An arginine in a surface loop marks this site on 7,8-dihydroneopterin aldolase from Bacteroidota, flanked by aromatic side chains and charged helical residues. The binder was an antibody Fv, numbered here sequentially along each chain. All structures and outcomes were computed, and none was measured.

Target: MENRITINDIRSYAFHGCMAEEEKTGAFFRTDVEMETDFRQAAENDDISGTVNYAAVYGIVQAEMKIRSRLIENVAYRIFVSIKKTFPQIKHLRIRVAKLNPPMDGNVGSAAVEIND

Starting Fv: VH: DVQLQESGPSLVKPSQTLSLTCSVTGDSKDIPLWSWIRKFPGNRLEYMGYVDVFGNTDYNPSLKSRISITRDTSKNQYYLDLNSVTTEDTATYYCANRDGDYWGQGTLVTVSA VL: DIVLTQSPATLSVTPGNSVSLSCRASQSIGSYLHWYQQKSHESPRLLIKFANELQSGIPSRFSGSGSGTDFTLSINSVETEDFGMYFCQQLYQQLPTFGGGTKLEIK

This is the structural model for those sequences.
């Protein structure tokens, strides 16, 4: 049985990027987290100690988003490492960080980086 | 084109909560971060914190858990609550955007028994 | 945390002379520094954005320079209206913080 916990559409205003406008004024970001973990026993016994605390994961995401990075890849990597270290019971972790309405030529809704293990 | 106005009590007793309102008028839709700043007697400025369009906040560590900044989008208002005040919290309080383009006129709050 | 150290604490100048005000950061902040003027009984007024970008409506006698850790606000030919406090602010971190200020007074 594959069991997943997801936290979708975490919104942040942050200053990640190499483009002059975003480095100075910031941009809107969306982060999505997907975690595969065996919470079967917690689900059967209604026991929060047997699962991943999604409020703590949200806190990690927001804390890392407050640290300026030149690359979206860097902030996504920091989030990935911190979650894996804090919750070693996670079997597979997917992190997606998207910069919304990026300042580039063309009509682009978002540019995103995704890290899976 | 954006106007900011602070309102609230000018005198607060020690140990009480200081509560201020920032009312914003004009075209503020593109301003993502709203801040509270204070100026102490002696002319030191302190950035207290901000709230973003999503309700996320960040606070000056010197204020620890005493501070709360919230917003009401329907009223276009931003609020400062500072708990457990002492005379050291006597200051002129300003609301402003993070970029520093727009400032309120400031309101002097005296903390005195 | 990033600490901004402004020097001198007080600067006395005769109108017509030029001055430079210093702001030093405890770590590199790139060009993410603003300068403000605050006169008595007024709100802070943004002068310079991002180390060297003059804000609209600010006289050209004001200029900013520097990057990394050392920043300078220059006022060419100080006028009597320039008297007041000057603050630097870093915007490198998400939470932007201020320096201790320099008081510019008329000699």
């Amino acid at each position: 049985m594959e069991n997943r916990i997801t936290i979708n559409d975490i919104r942040s205003y942050a200053f990640h990027g190499c483009m002059a406008e975003e480095e100075k004024t910031g941009a809107f970001f969306r982060t999505d987290v997907e975690m595969e973990t065996d919470f079967r026993q917690a689900a059967e016994n209604d026991d929060i100690s047997g699962t991943v605390n999604y409020a703590a994961v949200y806190g990690i995401v927001q804390a890392e988003m407050k640290i300026r990075s030149r690359l979206i890849e860097n902030v996504a990597y920091r989030i990935f490492v911190s979650i894996k270290k804090t919750f070693p019971q996670i079997k597979h972790l997917r992190i997606r960080v998207a910069k919304l309405n990026p300042p580039m030529d063309g009509n682009v809704g978002s540019a995103a980086v995704e890290i899976n293990d | 084109d954006v106007q900011l106005q602070e309102s609230g009590p000018s005198l607060v007793k020690p140990s009480q909560t200081l509560s201020l309102t920032c009312s914003v008028t004009g075209d503020s839709k593109d301003i993502p971060l709203w801040s509270w700043i204070r100026k102490f007697p002696g002319n030191r400025l302190e950035y207290m914190g901000y709230v973003d369009v999503f309700g996320n906040t960040d606070y000056n560590p010197s204020l620890k858990s005493r501070i709360s900044i919230t917003r009401d989008t329907s009223k276009n208002q931003y609020y400062l609550d500072l708990n457990s005040v002492t005379t050291e919290d006597t200051a002129t309080y300003y609301c402003a955007n993070r970029d520093g383009d727009y400032w309120g006129q400031g309101t002097l709050v005296t903390v005195s028994a | 945390d990033i600490v901004l150290t402004q020097s001198p604490a007080t600067l006395s100048v005769t109108p017509g002379n030029s001055v430079s005000l210093s702001c030093r950061a405890s770590q590199s902040i790139g060009s993410y520094l603003h300068w403000y003027q605050q006169k008595s009984h007024e709100s802070p007024r943004l002068l310079i954005k991002f180390a060297n970008e003059l804000q609209s409506g600010i006289p050209s006698r004001f200029s900013g320079s520097g990057s990394g850790t050392d920043f300078t606000l220059s006022i060419n030919s100080v006028e009597t209206e320039d008297f007041g406090m000057y603050f630097c602010q870093q915007l490198y971190q998400q939470l932007p913080t201020f320096g201790g200020g320099t008081k510019l007074e008329i000699k």

The first step combined heavy-chain Pro32His in CDR-H1 with light-chain Tyr32Met in CDR-L1. The proline had rested against target Tyr13, and the tyrosine had hydrogen-bonded to target Glu23 and Arg68. The pair was predicted to make a stronger binder and became the current lead. Histidine hydrogen-bonded to Tyr13 and reached target Phe28, while methionine lay against Glu23 and Lys24. These gains may have outweighed the loss of the tyrosine's bonds and of heavy-chain Asp58's salt bridge to target Lys66.

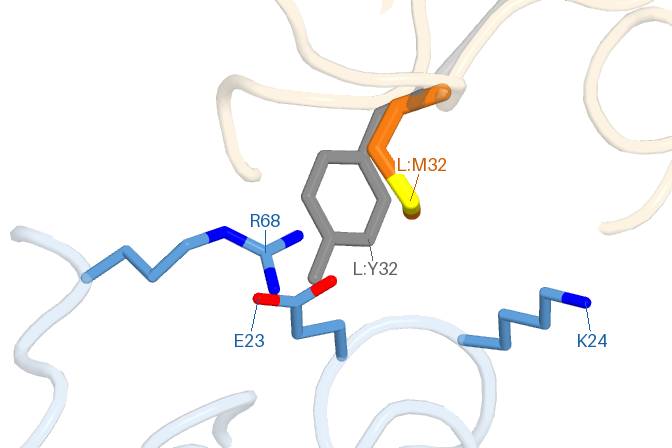
Light-chain Tyr32Met near Glu23, Lys24 and Arg68, with the old side chain gray, the new one orange and target residues blue. Here and below, any dashes link polar atoms that lie close in one sampled model; the text counts only contacts that most of the models share.

Next came heavy-chain Leu33Ile with light-chain Gln94Ser in CDR-L3. Leucine had contacted target Tyr13 and Phe15, and glutamine had met Phe15 and hydrogen-bonded to Tyr13's backbone. The predicted effect on binding was positive, and both mutations were kept. Isoleucine retained leucine's partners, serine only grazed target Lys66, and heavy-chain Phe54 gained Tyr13. The aromatic patch may have fitted better, though neither mutation can be credited alone.

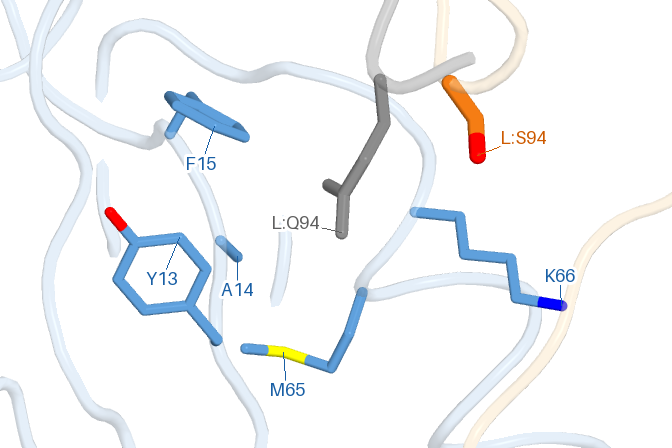
Light-chain Gln94Ser beside target Tyr13, Phe15 and Lys66.

Heavy-chain Phe54Ile replaced a CDR-H2 ring lying across the target's strand residues Arg11, Ser12, Tyr13 and Phe28. The modelled hold was looser. Isoleucine reached the same residues, but heavy-chain His32 lost Phe28. A flat ring probably covered this surface better than a branched chain.

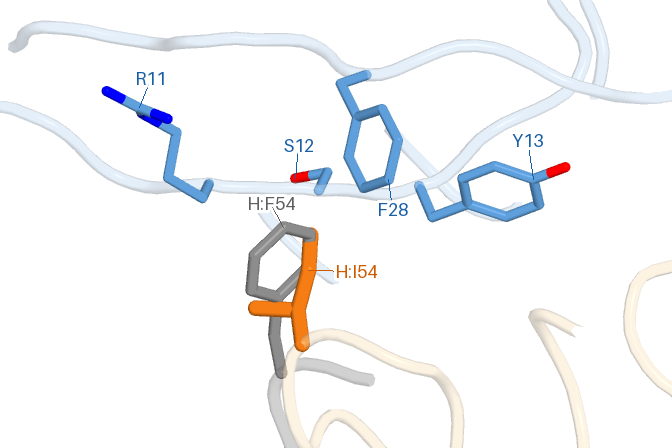
Heavy-chain Phe54Ile against target Arg11, Ser12, Tyr13 and Phe28.

Heavy-chain Phe54Trp enlarged that ring, and light-chain Ser94Gly removed a side chain that only skimmed target Lys66. Relative to the current lead, the pair was expected to bind far worse. Tryptophan lost target Tyr13, and the return of heavy-chain Asp58's salt bridge did not compensate. The indole may have been too bulky, or glycine may have loosened CDR-L3.

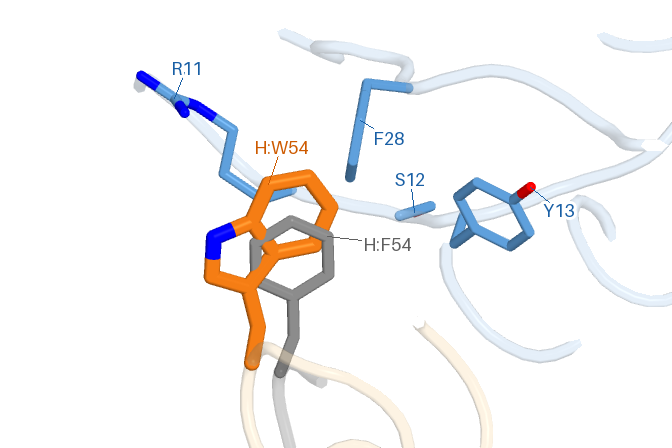
Heavy-chain Phe54Trp with target Arg11, Ser12, Tyr13 and Phe28.

Heavy-chain Ile33Pro/light-chain Leu91Ala altered one residue touching target Tyr13 and Phe15 and another whose backbone bonded to target Arg68. The model suggested severely hindered recognition. It could not place the Fv reliably, so contacts offered no explanation. Proline might have distorted CDR-H1, or alanine left CDR-L3 poorly supported.

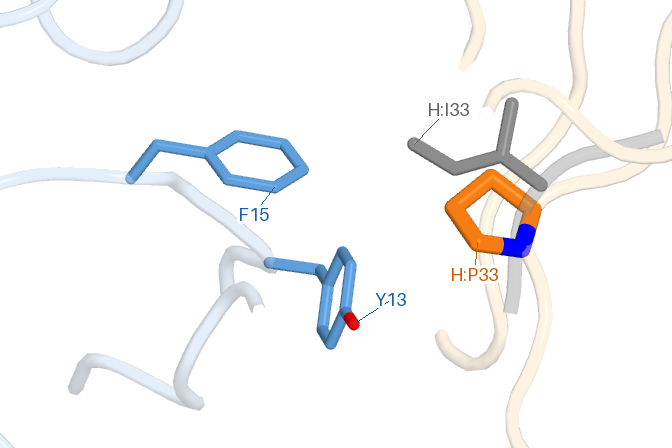
Heavy-chain Ile33Pro near target Tyr13 and Phe15.

Heavy-chain Phe54Val/Asn56Gln changed the ring on the strands and an asparagine that hydrogen-bonded to target Tyr58 and touched Gln62. This was predicted to weaken binding greatly. Glutamine kept asparagine's contacts, but valine lost target Tyr13 and the Fv shifted. Losing the ring seemed the likelier cause, given the isoleucine result.

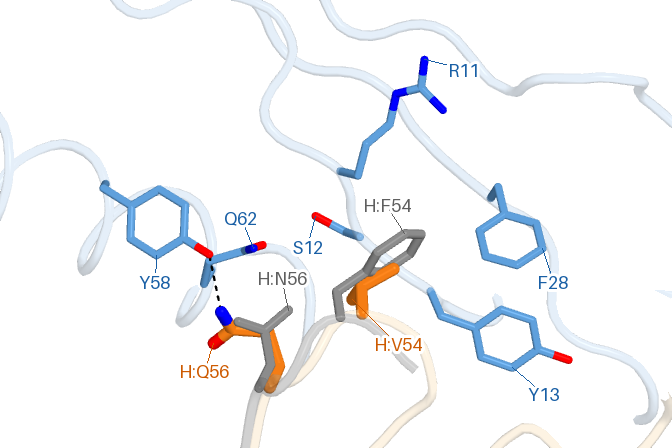
Heavy-chain Phe54Val/Asn56Gln with target Arg11, Ser12, Tyr13, Phe28, Tyr58 and Gln62.

Light-chain Phe50Leu/Glu53Leu replaced two CDR-L2 partners of target Lys24, a ring lying against it and a carboxylate forming a salt bridge. The swap left a much weaker binder in the prediction. Neither leucine held Lys24, the Fv moved, and light-chain Leu91 lost its bond to target Arg68. The lysine probably benefited from both a broad surface and an opposite charge.

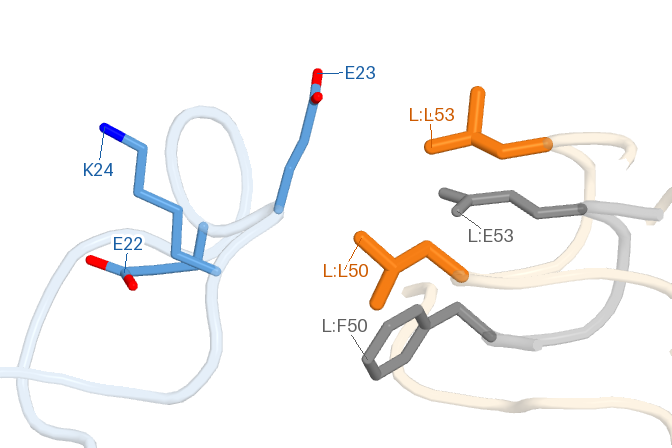
Light-chain Phe50Leu/Glu53Leu beside target Glu22, Glu23 and Lys24.

Heavy-chain Asn56Val substituted for the amide that bonded to target Tyr58 and touched Gln62. The computed effect was favorable, and this design became the current lead. Valine gave up the hydrogen bond and stayed against Gln62. Perhaps that bond had scarcely repaid the cost of stripping water from the amide, so a compact nonpolar group served better.

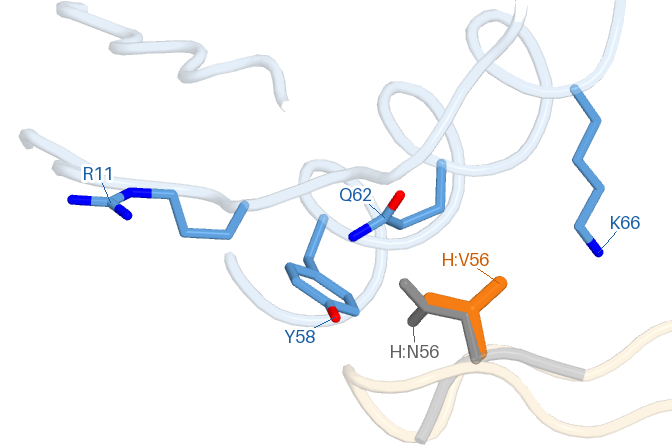
Heavy-chain Asn56Val among target Arg11, Tyr58, Gln62 and Lys66.

Heavy-chain Val56Tyr then put a ring where valine had met target Gln62. The predicted grip slackened. Tyrosine kept Gln62 and added Lys66, so the contacts did not explain the decline, though the ring may have crowded the helix.

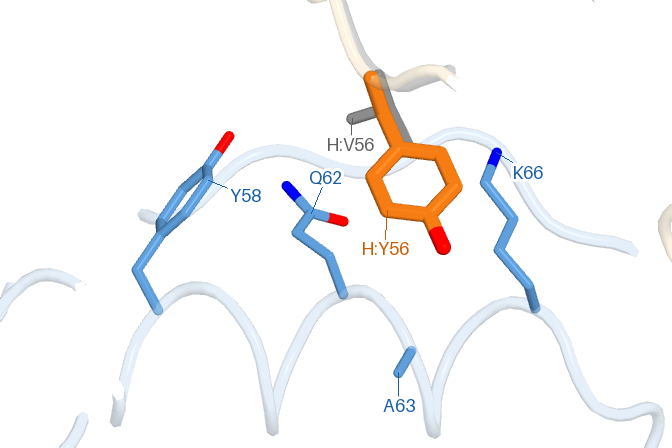
Heavy-chain Val56Tyr near target Tyr58, Gln62, Ala63 and Lys66.

Light-chain Tyr92His changed a CDR-L3 residue that lay against target Arg68 and bonded to it through the backbone. By the calculation, it probably bound worse than the current lead. Histidine hydrogen-bonded to target Glu23 instead, and light-chain Leu91 also let go of Arg68. The tyrosine may have been seating the arginine against the loop's backbone.

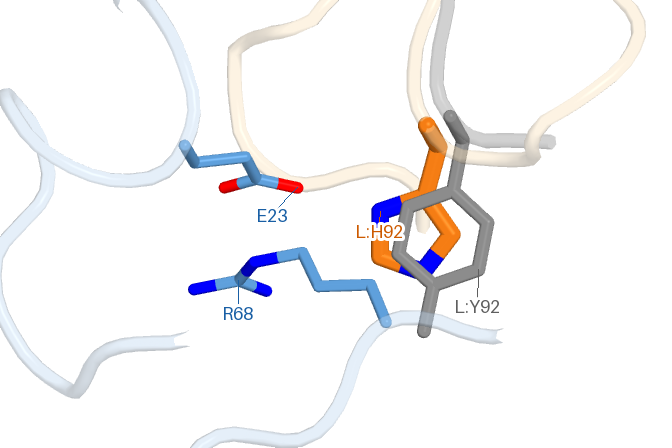
Light-chain Tyr92His between target Glu23 and Arg68.

Heavy-chain Asp52Lys reversed the charge of a CDR-H2 residue only marginally in contact with target Tyr13. Modelling indicated sharply impaired recognition, with no dependable binding arrangement. A long, positive side chain may have upset the loop or been repelled by target Lys66, but no contacts were available to confirm this.

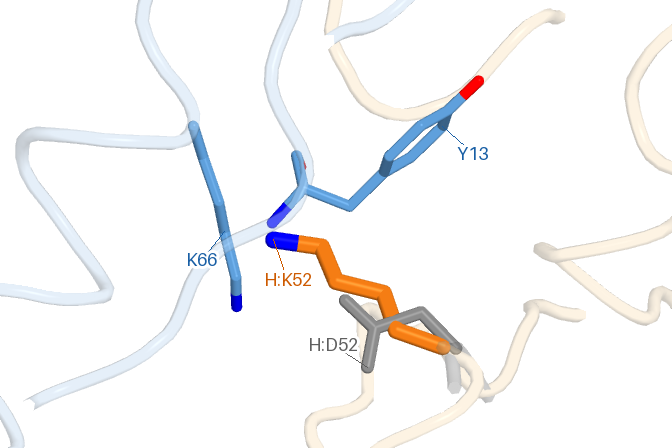
Heavy-chain Asp52Lys, overlaid on the earlier design's pose, with target Tyr13 and Lys66.

Light-chain Phe50Tyr/Tyr92Gln altered the rings against target Lys24 and Arg68, respectively. The pair was predicted to reduce binding. The new tyrosine added a hydrogen bond to Lys24's backbone, but glutamine only brushed Arg68, which probably cost more than the hydroxyl gained.

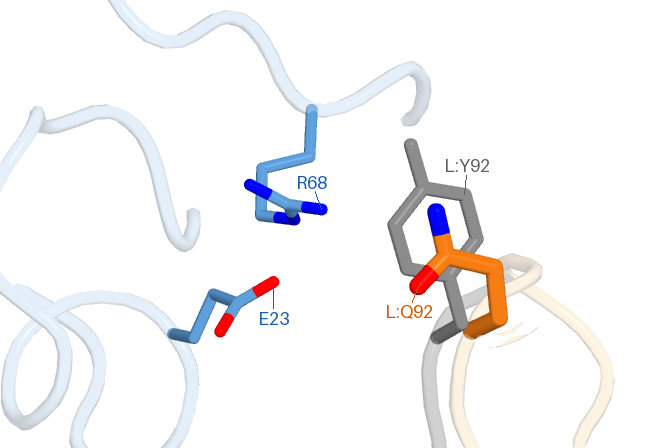
Light-chain Tyr92Gln with target Glu23 and Arg68.

Heavy-chain Phe54Ile/Arg98Lys revisited the ring on the strands and changed a CDR-H3 arginine that contacted target Phe15, close to the similarly charged Arg68. The expected result was a far weaker binder. Lysine made no stable contact, isoleucine lost target Tyr13, and light-chain Leu91 lost Arg68. Since isoleucine alone had cost less, the arginine's flat guanidinium probably contributed despite the neighboring charge.

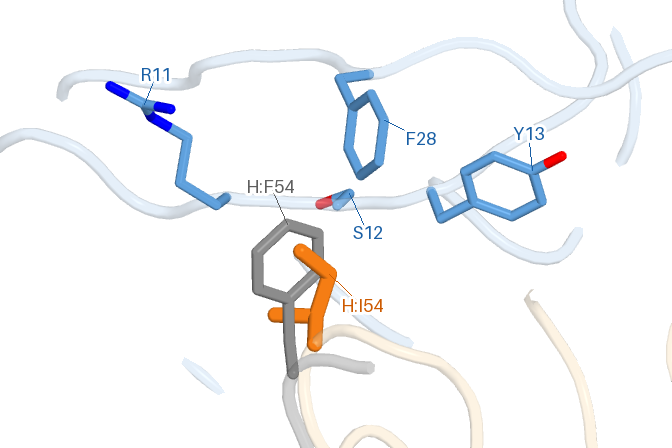
Heavy-chain Phe54Ile over target Arg11, Ser12, Tyr13 and Phe28.

Light-chain Leu91Phe/Tyr92Lys replaced both residues whose backbones bonded to target Arg68. The modelled effect was negative. Both bonds disappeared, and lysine formed a salt bridge with target Glu23 while bringing positive charge near Arg68. Again, Glu23 appeared a poor exchange for the arginine.

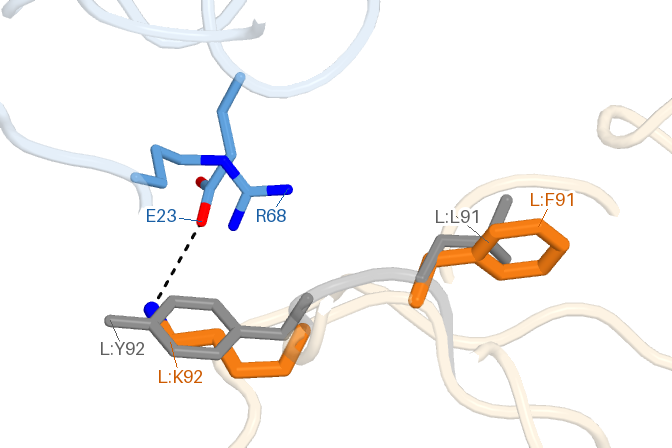
Light-chain Leu91Phe/Tyr92Lys near target Glu23 and Arg68.

Light-chain Tyr92Phe/Ser94Asp took the hydroxyl from the ring against target Arg68 and put an acid where serine had grazed Lys66. The computed hold was weaker. Phenylalanine hardly met Arg68, and aspartate found no lasting partner. Either the hydroxyl had helped position the ring or the acid disturbed the loop.

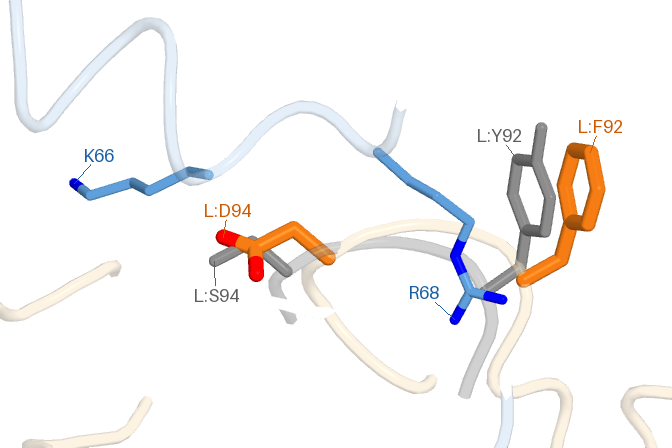
Light-chain Tyr92Phe/Ser94Asp with target Lys66 and Arg68.

Heavy-chain Tyr50His/light-chain Tyr92Thr changed a CDR-H2 residue at the fringe of target Lys66 and the ring against Arg68. This was expected to bind less well than the current lead. Histidine had no consistent contact, and threonine kept the backbone bond to Arg68 without the side-chain packing. That bond alone may have been insufficient, though the histidine could share the blame.

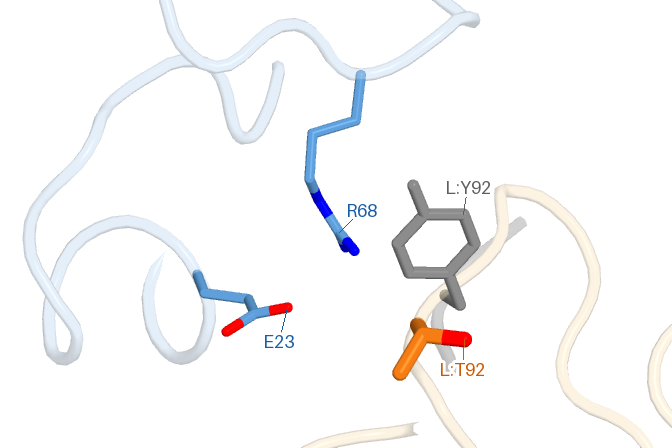
Light-chain Tyr92Thr beside target Glu23 and Arg68.

The best design carried heavy-chain Pro32His/Leu33Ile/Asn56Val and light-chain Tyr32Met/Gln94Ser. It was predicted to bind far better than the starting Fv, with a confidently modelled interface.

Final Fv: VH: DVQLQESGPSLVKPSQTLSLTCSVTGDSKDIHIWSWIRKFPGNRLEYMGYVDVFGVTDYNPSLKSRISITRDTSKNQYYLDLNSVTTEDTATYYCANRDGDYWGQGTLVTVSA VL: DIVLTQSPATLSVTPGNSVSLSCRASQSIGSMLHWYQQKSHESPRLLIKFANELQSGIPSRFSGSGSGTDFTLSINSVETEDFGMYFCQQLYQSLPTFGGGTKLEIK

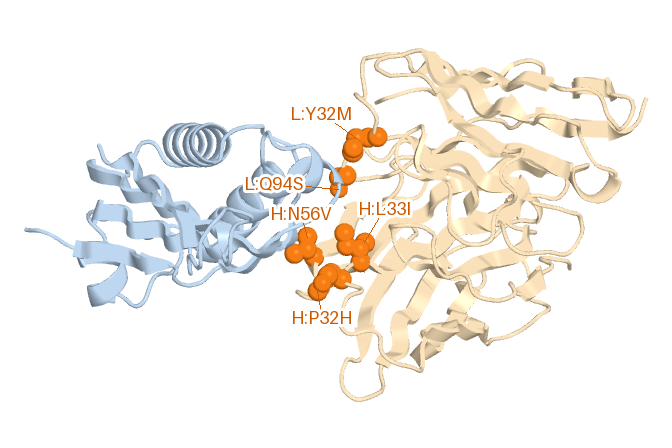
The final complex, with the target pale blue, the binder pale orange and side chains that differ from the start as orange spheres.

The predictions favored close packing over the target's aromatic patch of Tyr13, Phe15 and Phe28, supplied by heavy-chain His32, Ile33, Arg98 and especially Phe54, where neither smaller nor larger replacements fared well. Target Gln62 suited a compact nonpolar residue at heavy-chain 56. Target Arg68 was best served by the backbones of light-chain Leu91 and Tyr92 together with the tyrosine ring, and Lys24 by an aromatic at light-chain 50 and an acid at 53. The predictions argued against lysine at heavy-chain 52, a bulky ring at heavy-chain 56, and trading the hold on Arg68 for polar contacts with Glu23.